Engineering a nanobody against ribosomal protein bS6

A tryptophan lies on a strand of bS6, a protein of the bacterial small ribosomal subunit, in a site that also offers tyrosines, leucines and several charged side chains. Here a nanobody directed at that site is mutated, and each mutant is compared with its parent, the best design so far. All structures and all effects on binding are computed, not measured.

Target sequence: MTKYELTLLLPEEAEVKNIKELITILKGKIEKEDTWGKRNLAYPIKKAASAFYFHWLIDIDHGNVNELKKKLNFNEKLIRYLLLKI

Starting nanobody: QVQLVESGGGLVQAGGSLRLSCAASERISSLYTVGWFRQAPGKEREFVAAIIPLLGVTDYADSVKGRFTISRDNNKNTISLQMNSLKPEDTAVYYCAARNSPRPSTSPEDYAHWGQGTQVTVSS

Co-folded model of the target and the binder:
């Protein structure tokens, strides 16, 4: 298990559920959840001028992190994400 | 060690504009949160605006919302603060600060790296 900071920008709060399920399927767990609510973007991204911001501390095995990135990259609802190893 | 240098301060009449810039010794893309704070004489340092450069997320203090714009200039490796419709109460030393997390904060103690500041004076 390796620790990461996962930051998510989503168009709706409800979309976070699918990403939580993905982490569970990949045998990861969310140690800490933080939300900042709806925040403005410096410029439109995927036609959105704002997004719901989530910041999580997660544990996931290093062998599963590339699959997590693949699934996040293919998620059409996800405006942007940032995954930083701690 | 991240080094931050502010520029663009000066004297301006009320209603005027200034553009502040924050230059970093490292690439802006490796700074996870960059904020602007200000300190008027006899006052505590207060939050003005922040950006998460890799995500494009911004936040503003209520007192500057709609008048100030924080932005990233990739060509110059800087974070800028465009300040429009300036008021005498905007007079302060403006500081650029960076935080080693993409989680923003309005608390100065959460920022690890600080510039030396640039004076902004708005005359009536």
């Amino acid at each position: 298990m390796t620790k990461y900071e996962l930051t998510l920008l989503l168009p709706e709060e409800a979309e976070v559920k699918n990403i939580k399920e993905l982490i569970t399927i990949l045998k990861g767990k969310i140690e800490k959840e933080d939300t900042w609510g709806k925040r403005n973007l410096a410029y439109p991204i995927k036609k959105a001028a704002s997004a719901f911001y989530f910041h999580w501390l997660i544990d996931i095995d290093h062998g599963n992190v590339n699959e997590l990135k693949k699934k996040l990259n293919f998620n059409e609802k996800l405006i942007r994400y940032l995954l930083l190893k701690i | 060690q991240v080094q931050l240098v502010e520029s663009g301060g000066g004297l301006v009449q009320a209603g005027g504009s200034l553009r502040l810039s924050c230059a970093a010794s490292e690439r802006i893309s490796s700074l996870y949160t960059v904020g602007w704070f200000r300190q008027a004489p006899g006052k505590e340092r207060e939050f003005v605006a922040a950006i998460i450069p890799l995500l494009g997320v911004t936040d503003y203090a209520d007192s500057v919302k709609g008048r100030f714009t924080i932005s990233r200039d990739n060509n110059k490796n800087t974070i800028s603060l465009q300040m429009n419709s300036l008021k005498p109460e905007d007079t302060a030393v403006y500081y650029c600060a960076a935080r080693n997390s993409p989680r923003p904060s309005t608390s100065p103690e959460d920022y690890a790296h600080w510039g030396q500041g640039t004076q902004v004076t708005v005359s009536s």

Numbering is sequential along each chain. At the outset, the nanobody's CDR2 makes backbone hydrogen bonds with target N40 and A42 and lays hydrophobic side chains on the strands. CDR3 reaches target D34, W36 and Y53, and CDR1 touches target L84.

1. The Y32→W mutant is predicted to be a far worse binder than the parent. Y32, in CDR1, rests against target L84, whereas with tryptophan the nanobody cannot be placed reliably. The larger ring system may not fit the space the tyrosine occupies.

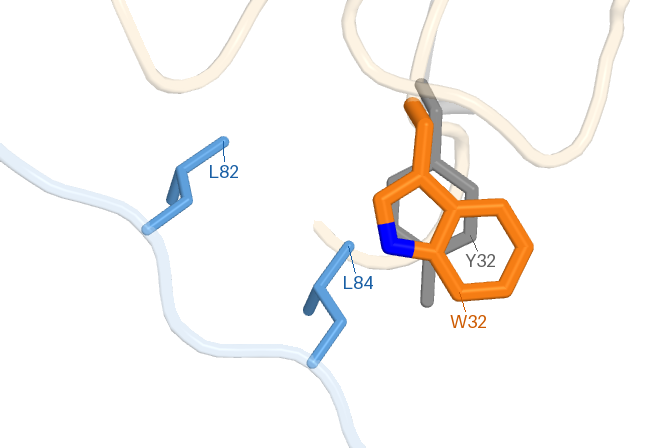
Y32→W beside target L82 and L84, with the old side chain in gray, the new one in orange and target residues in blue. Here and below, any dashes link polar atoms that lie close in one sampled model; the discussion ignores those that don't recur across predictions.

2. For L55→W, the computed verdict is a large loss. In the parent, this CDR2 leucine nestles against target T7, Y81 and L82. The mutant has no dependable binding mode, which suggests that hydrophobic character is not enough here if the side chain is too bulky.

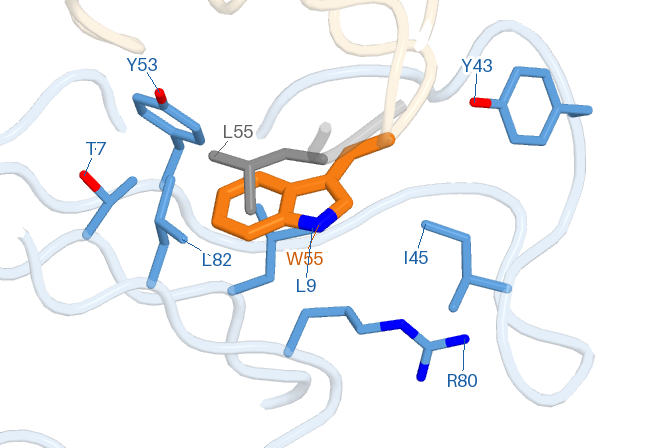
L55→W among target residues including T7, L9, R80 and L82.

3. The modelled complex bearing T58→K is likely far looser than the parent's. T58, in CDR2, pairs its backbone with that of target N40, adds a side-chain hydrogen bond to the same backbone and touches target A42. Lysine leaves the docking uncertain, perhaps because a long, positive side chain is unwelcome so near target R39.

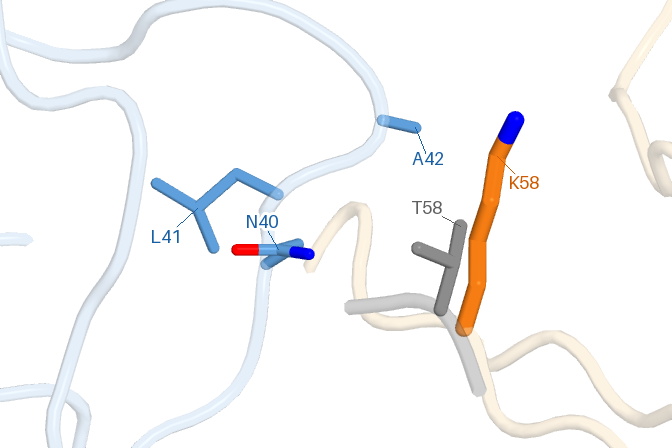
T58→K beside target N40, L41 and A42.

4. Predicted affinity following V57→N and P104→N turns out much lower. V57 in CDR2 contacts target L9, W36, R39 and Y53, while P104 in CDR3 leans on the same tryptophan. No convincing complex emerges for the mutant. Polar amides plausibly suit this largely hydrophobic patch poorly, although the two effects cannot be separated.

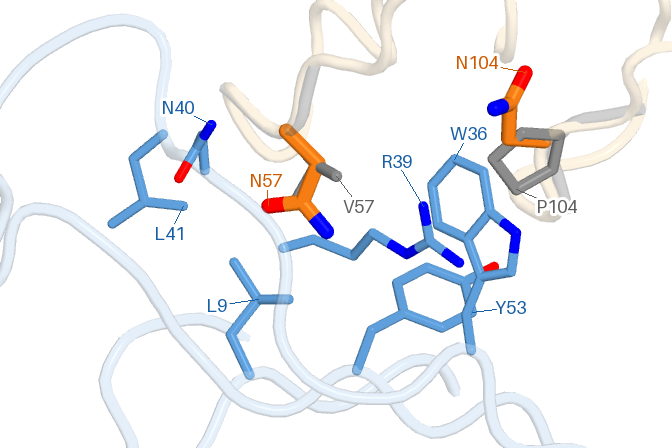
V57→N and P104→N laid onto the parent's pose, near target L9, W36, R39 and Y53.

5. For I51→L, the predicted effect on binding is neutral, and the parent is retained. Either side chain at this CDR2 position only grazes target A42, so the exchange probably matters little. Nanobody R103 also loses its proximity to the like-charged target K32, with no evident benefit.

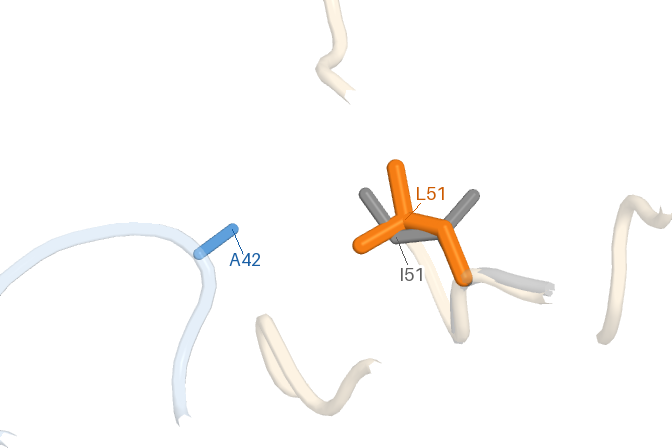
I51→L next to target A42.

6. Together, G56→N and R103→N are expected to make the nanobody a far looser binder. G56 in CDR2 forms a backbone hydrogen bond with target A42, and R103 in CDR3 makes a salt bridge to target D34 while lying against H55. The mutant finds no reliable position. Crowding at the glycine, loss of the charge pair, or both could be responsible.

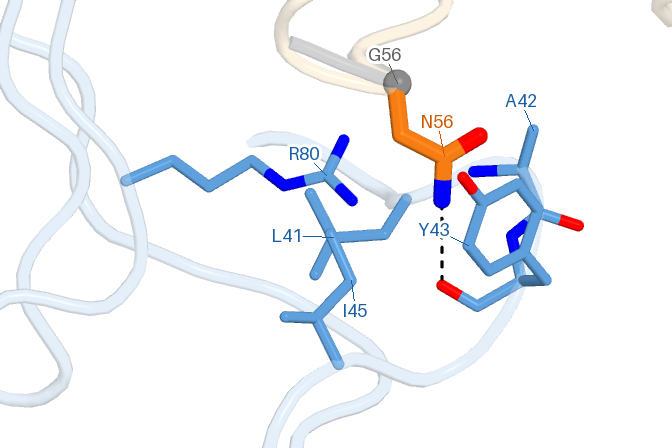
G56→N with target L41, A42, Y43, I45 and R80.

7. The mutant carrying L55→R and D59→P looks, in prediction, like a much worse binder. In the parent's CDR2, L55 meets target T7, Y81 and L82, while D59 touches target W36 and pairs with the charge of R39. The mutant's contacts are uncertain. Arginine brings charge to a mostly nonpolar spot, and proline removes a salt bridge and constrains the backbone, so either could do harm.

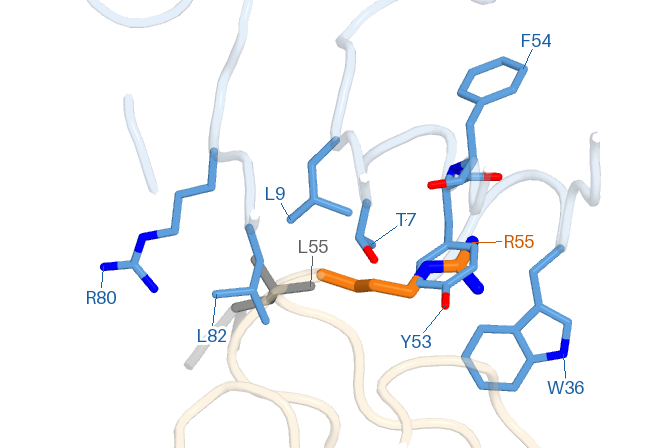
L55→R laid onto the parent's pose, near target T7, L9, R80 and L82.

8. For T58→I, the computed verdict is a gain. Isoleucine gives up the threonine's side-chain hydrogen bond but keeps the backbone pairing with target N40, and it now lies against target N40 and L41 as well as A42. Being β-branched like threonine, it may preserve the extended backbone while covering more surface. The close approach of nanobody R103 to target K32 also disappears, though that brought no gain in mutant 5. This mutant becomes the parent.

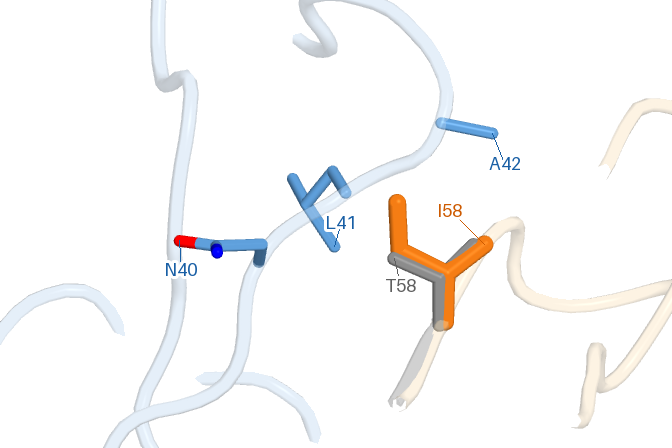
T58→I beside target N40, L41 and A42.

9. The modelled complex bearing P104→I is likely looser than the parent's. Proline at this CDR3 position sits against target W36, whereas isoleucine hardly reaches it. Poorer packing on the indole ring may explain the loss, and the parent stays unchanged.

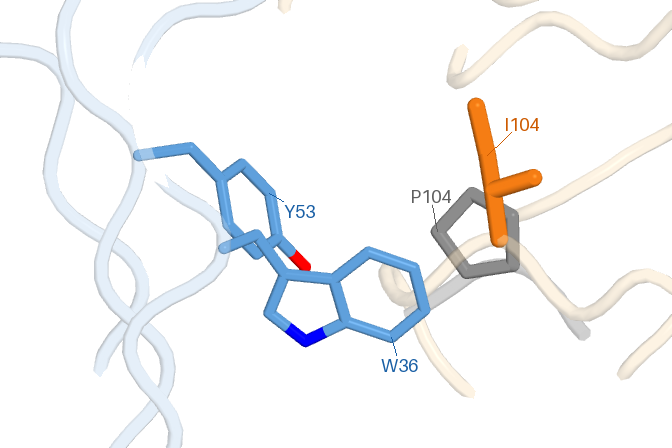
P104→I near target W36 and Y53.

10. Predicted affinity following P102→K is much lower. P102, in CDR3, covers target L82 and L84, and its backbone accepts a hydrogen bond from target Y53. With lysine there is no trustworthy placement, possibly because a flexible, charged chain is a poor substitute for a compact ring against two leucines.

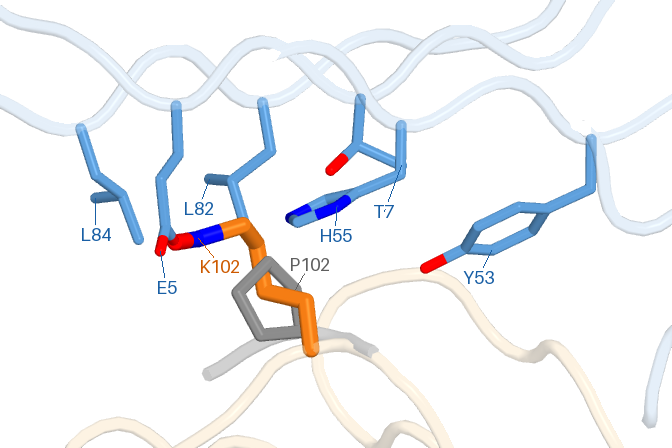
P102→K among target residues including Y53, L82 and L84.

11. For I52→V with P104→I, the binding prediction is favorable. Shortening residue 52 in CDR2 nearly removes its contact with target Y53. I104, however, now packs against both target W36 and Y53 and makes a backbone hydrogen bond to the tyrosine, where proline touched only W36. Nanobody D59 also gains packing against target R39, and nanobody P102 against target T7. Because P104→I alone was unfavorable in the same parent, the smaller valine may make room for the isoleucine, although I52→V alone is untested. Both mutations are carried forward.

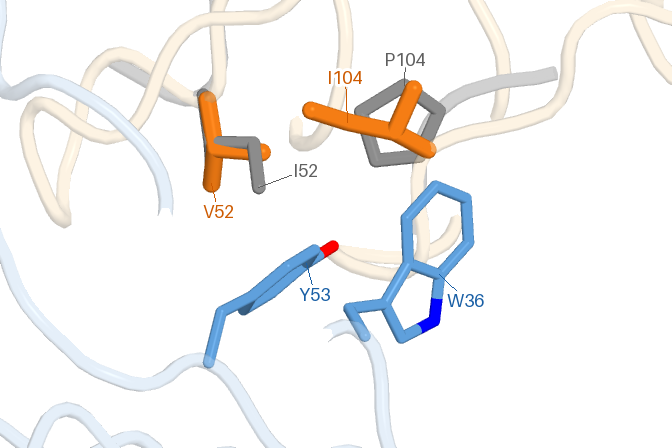
P104→I and I52→V near target W36 and Y53.

12. Together, L54→R and I58→T are expected to make the nanobody a tighter binder. In CDR2, R54 keeps the leucine's backbone hydrogen bond to target R80 and its contact with target L82, presumably through the aliphatic part of the arginine. T58 regains its side-chain hydrogen bond to the backbone of target N40 but loses the wider packing. These contacts do not clearly explain the gain, particularly as isoleucine was preferred in mutant 8, and neither mutation can be credited alone. The double mutant becomes the parent.

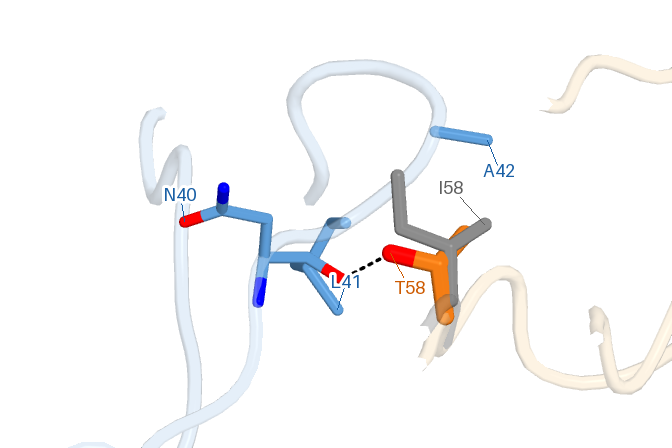
I58→T beside target N40, L41 and A42.

13. The mutant carrying V57→K and P102→K is predicted to be a far worse binder. Nanobody V57 lies on target L9, R39 and Y53, and nanobody P102 on target T7, L82 and L84. The double lysine mutant docks in no dependable way. P102→K was already damaging alone in an earlier parent, so little can be concluded about V57→K.

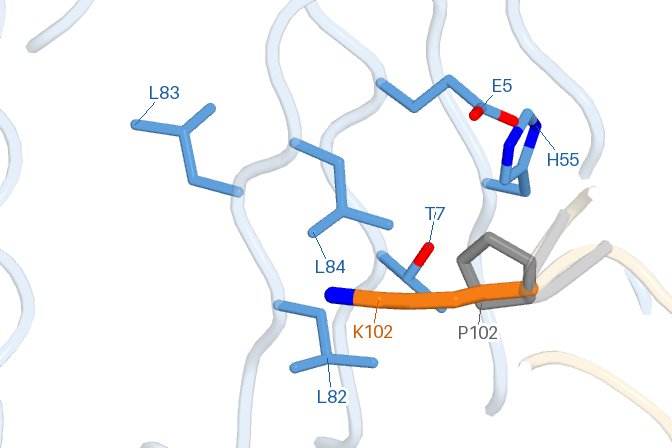
P102→K laid onto the parent's pose, near target E5, T7, L82 and L84.

14. For N100→H with S101→N, the computed verdict is a large loss. In the parent's CDR3, N100 just brushes target E5, and S101 hydrogen-bonds to it. Neither replacement keeps a consistent contact with the target. Losing the serine's bond is a plausible cause, but the histidine could also disturb the loop.

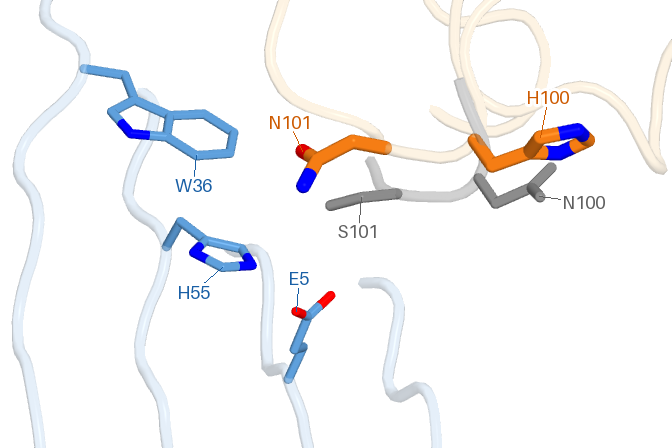
S101→N and N100→H with target E5, W36 and H55.

15. The modelled complex bearing P102→D is likely far looser than the parent's. The proline's packing on target T7, L82 and L84 gives way to an ill-defined interface. Since both a positive and a negative replacement fare badly, the position probably depends on proline's nonpolar surface, its rigidity, or both.

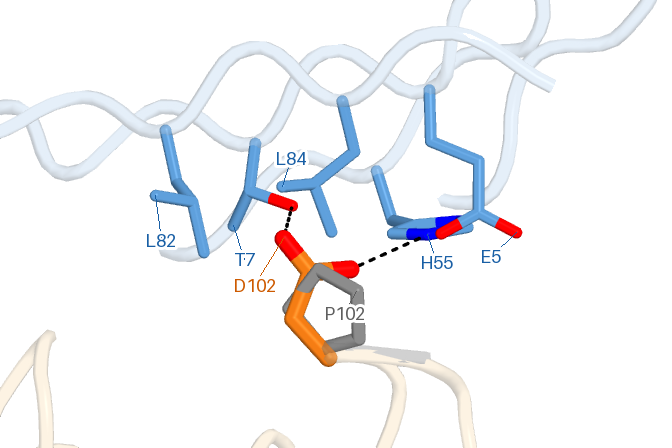
P102→D among target E5, T7, H55, L82 and L84.

16. Predicted affinity following L55→H and S101→N turns out much lower. Nanobody L55 fits against target T7, R80, Y81 and L82, and nanobody S101 bonds to target E5, but the mutant cannot be positioned with confidence. Both positions figure in earlier losses, so either change could be responsible.

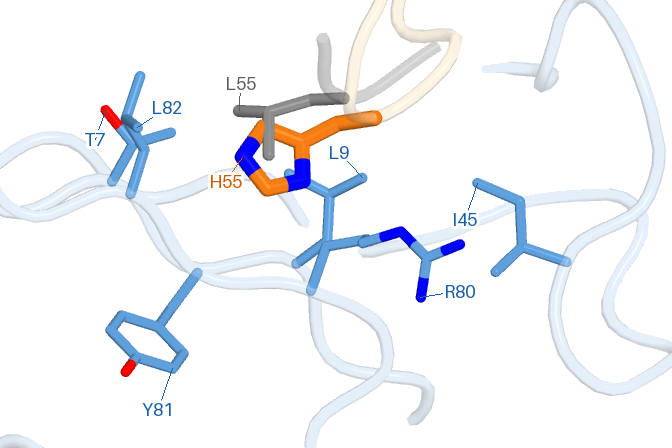
L55→H among target residues including T7, R80, Y81 and L82.

The best design overall is mutant 12, which has a confidently modelled interface and is predicted to bind far better than the starting nanobody. It carries I52→V, L54→R and P104→I, with position 58 restored to threonine.

Final nanobody: QVQLVESGGGLVQAGGSLRLSCAASERISSLYTVGWFRQAPGKEREFVAAIVPRLGVTDYADSVKGRFTISRDNNKNTISLQMNSLKPEDTAVYYCAARNSPRISTSPEDYAHWGQGTQVTVSS

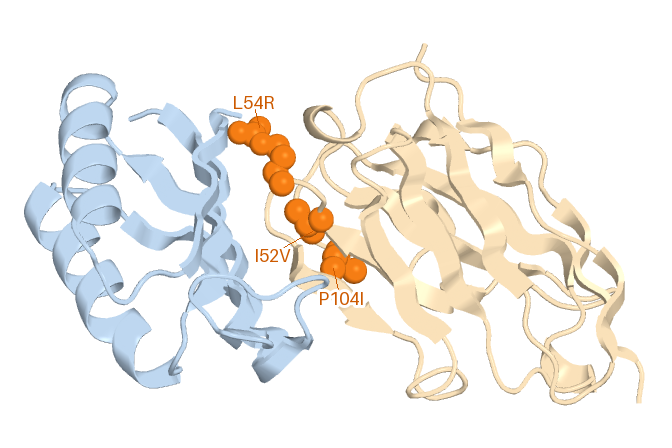
The final complex, with the target in pale blue, the nanobody in pale orange and side chains that differ from the start as orange spheres.

The predictions favor a binder that covers the strands of bS6 with modestly sized nonpolar side chains: L55 against target T7, Y81 and L82, V57 against target L9 and Y53, and P102 against target L82 and L84, with nanobody Y32 also on L84. Isoleucine at binder position 104 suits target W36 and Y53 when accompanied by valine at 52.

Around this core, they favor backbone pairing from binder G56 and a β-branched residue at 58 to target A42 and N40. Binder D59, S101 and R103 supply polar partners for target R39, E5 and D34 respectively, and arginine is accommodated at 54. The changes to avoid are tryptophan at 32 or 55, lysine at 58 and either charge at 102. Polar or charged replacements at 55 and 57 also look unfavorable, although that evidence comes only from double mutants.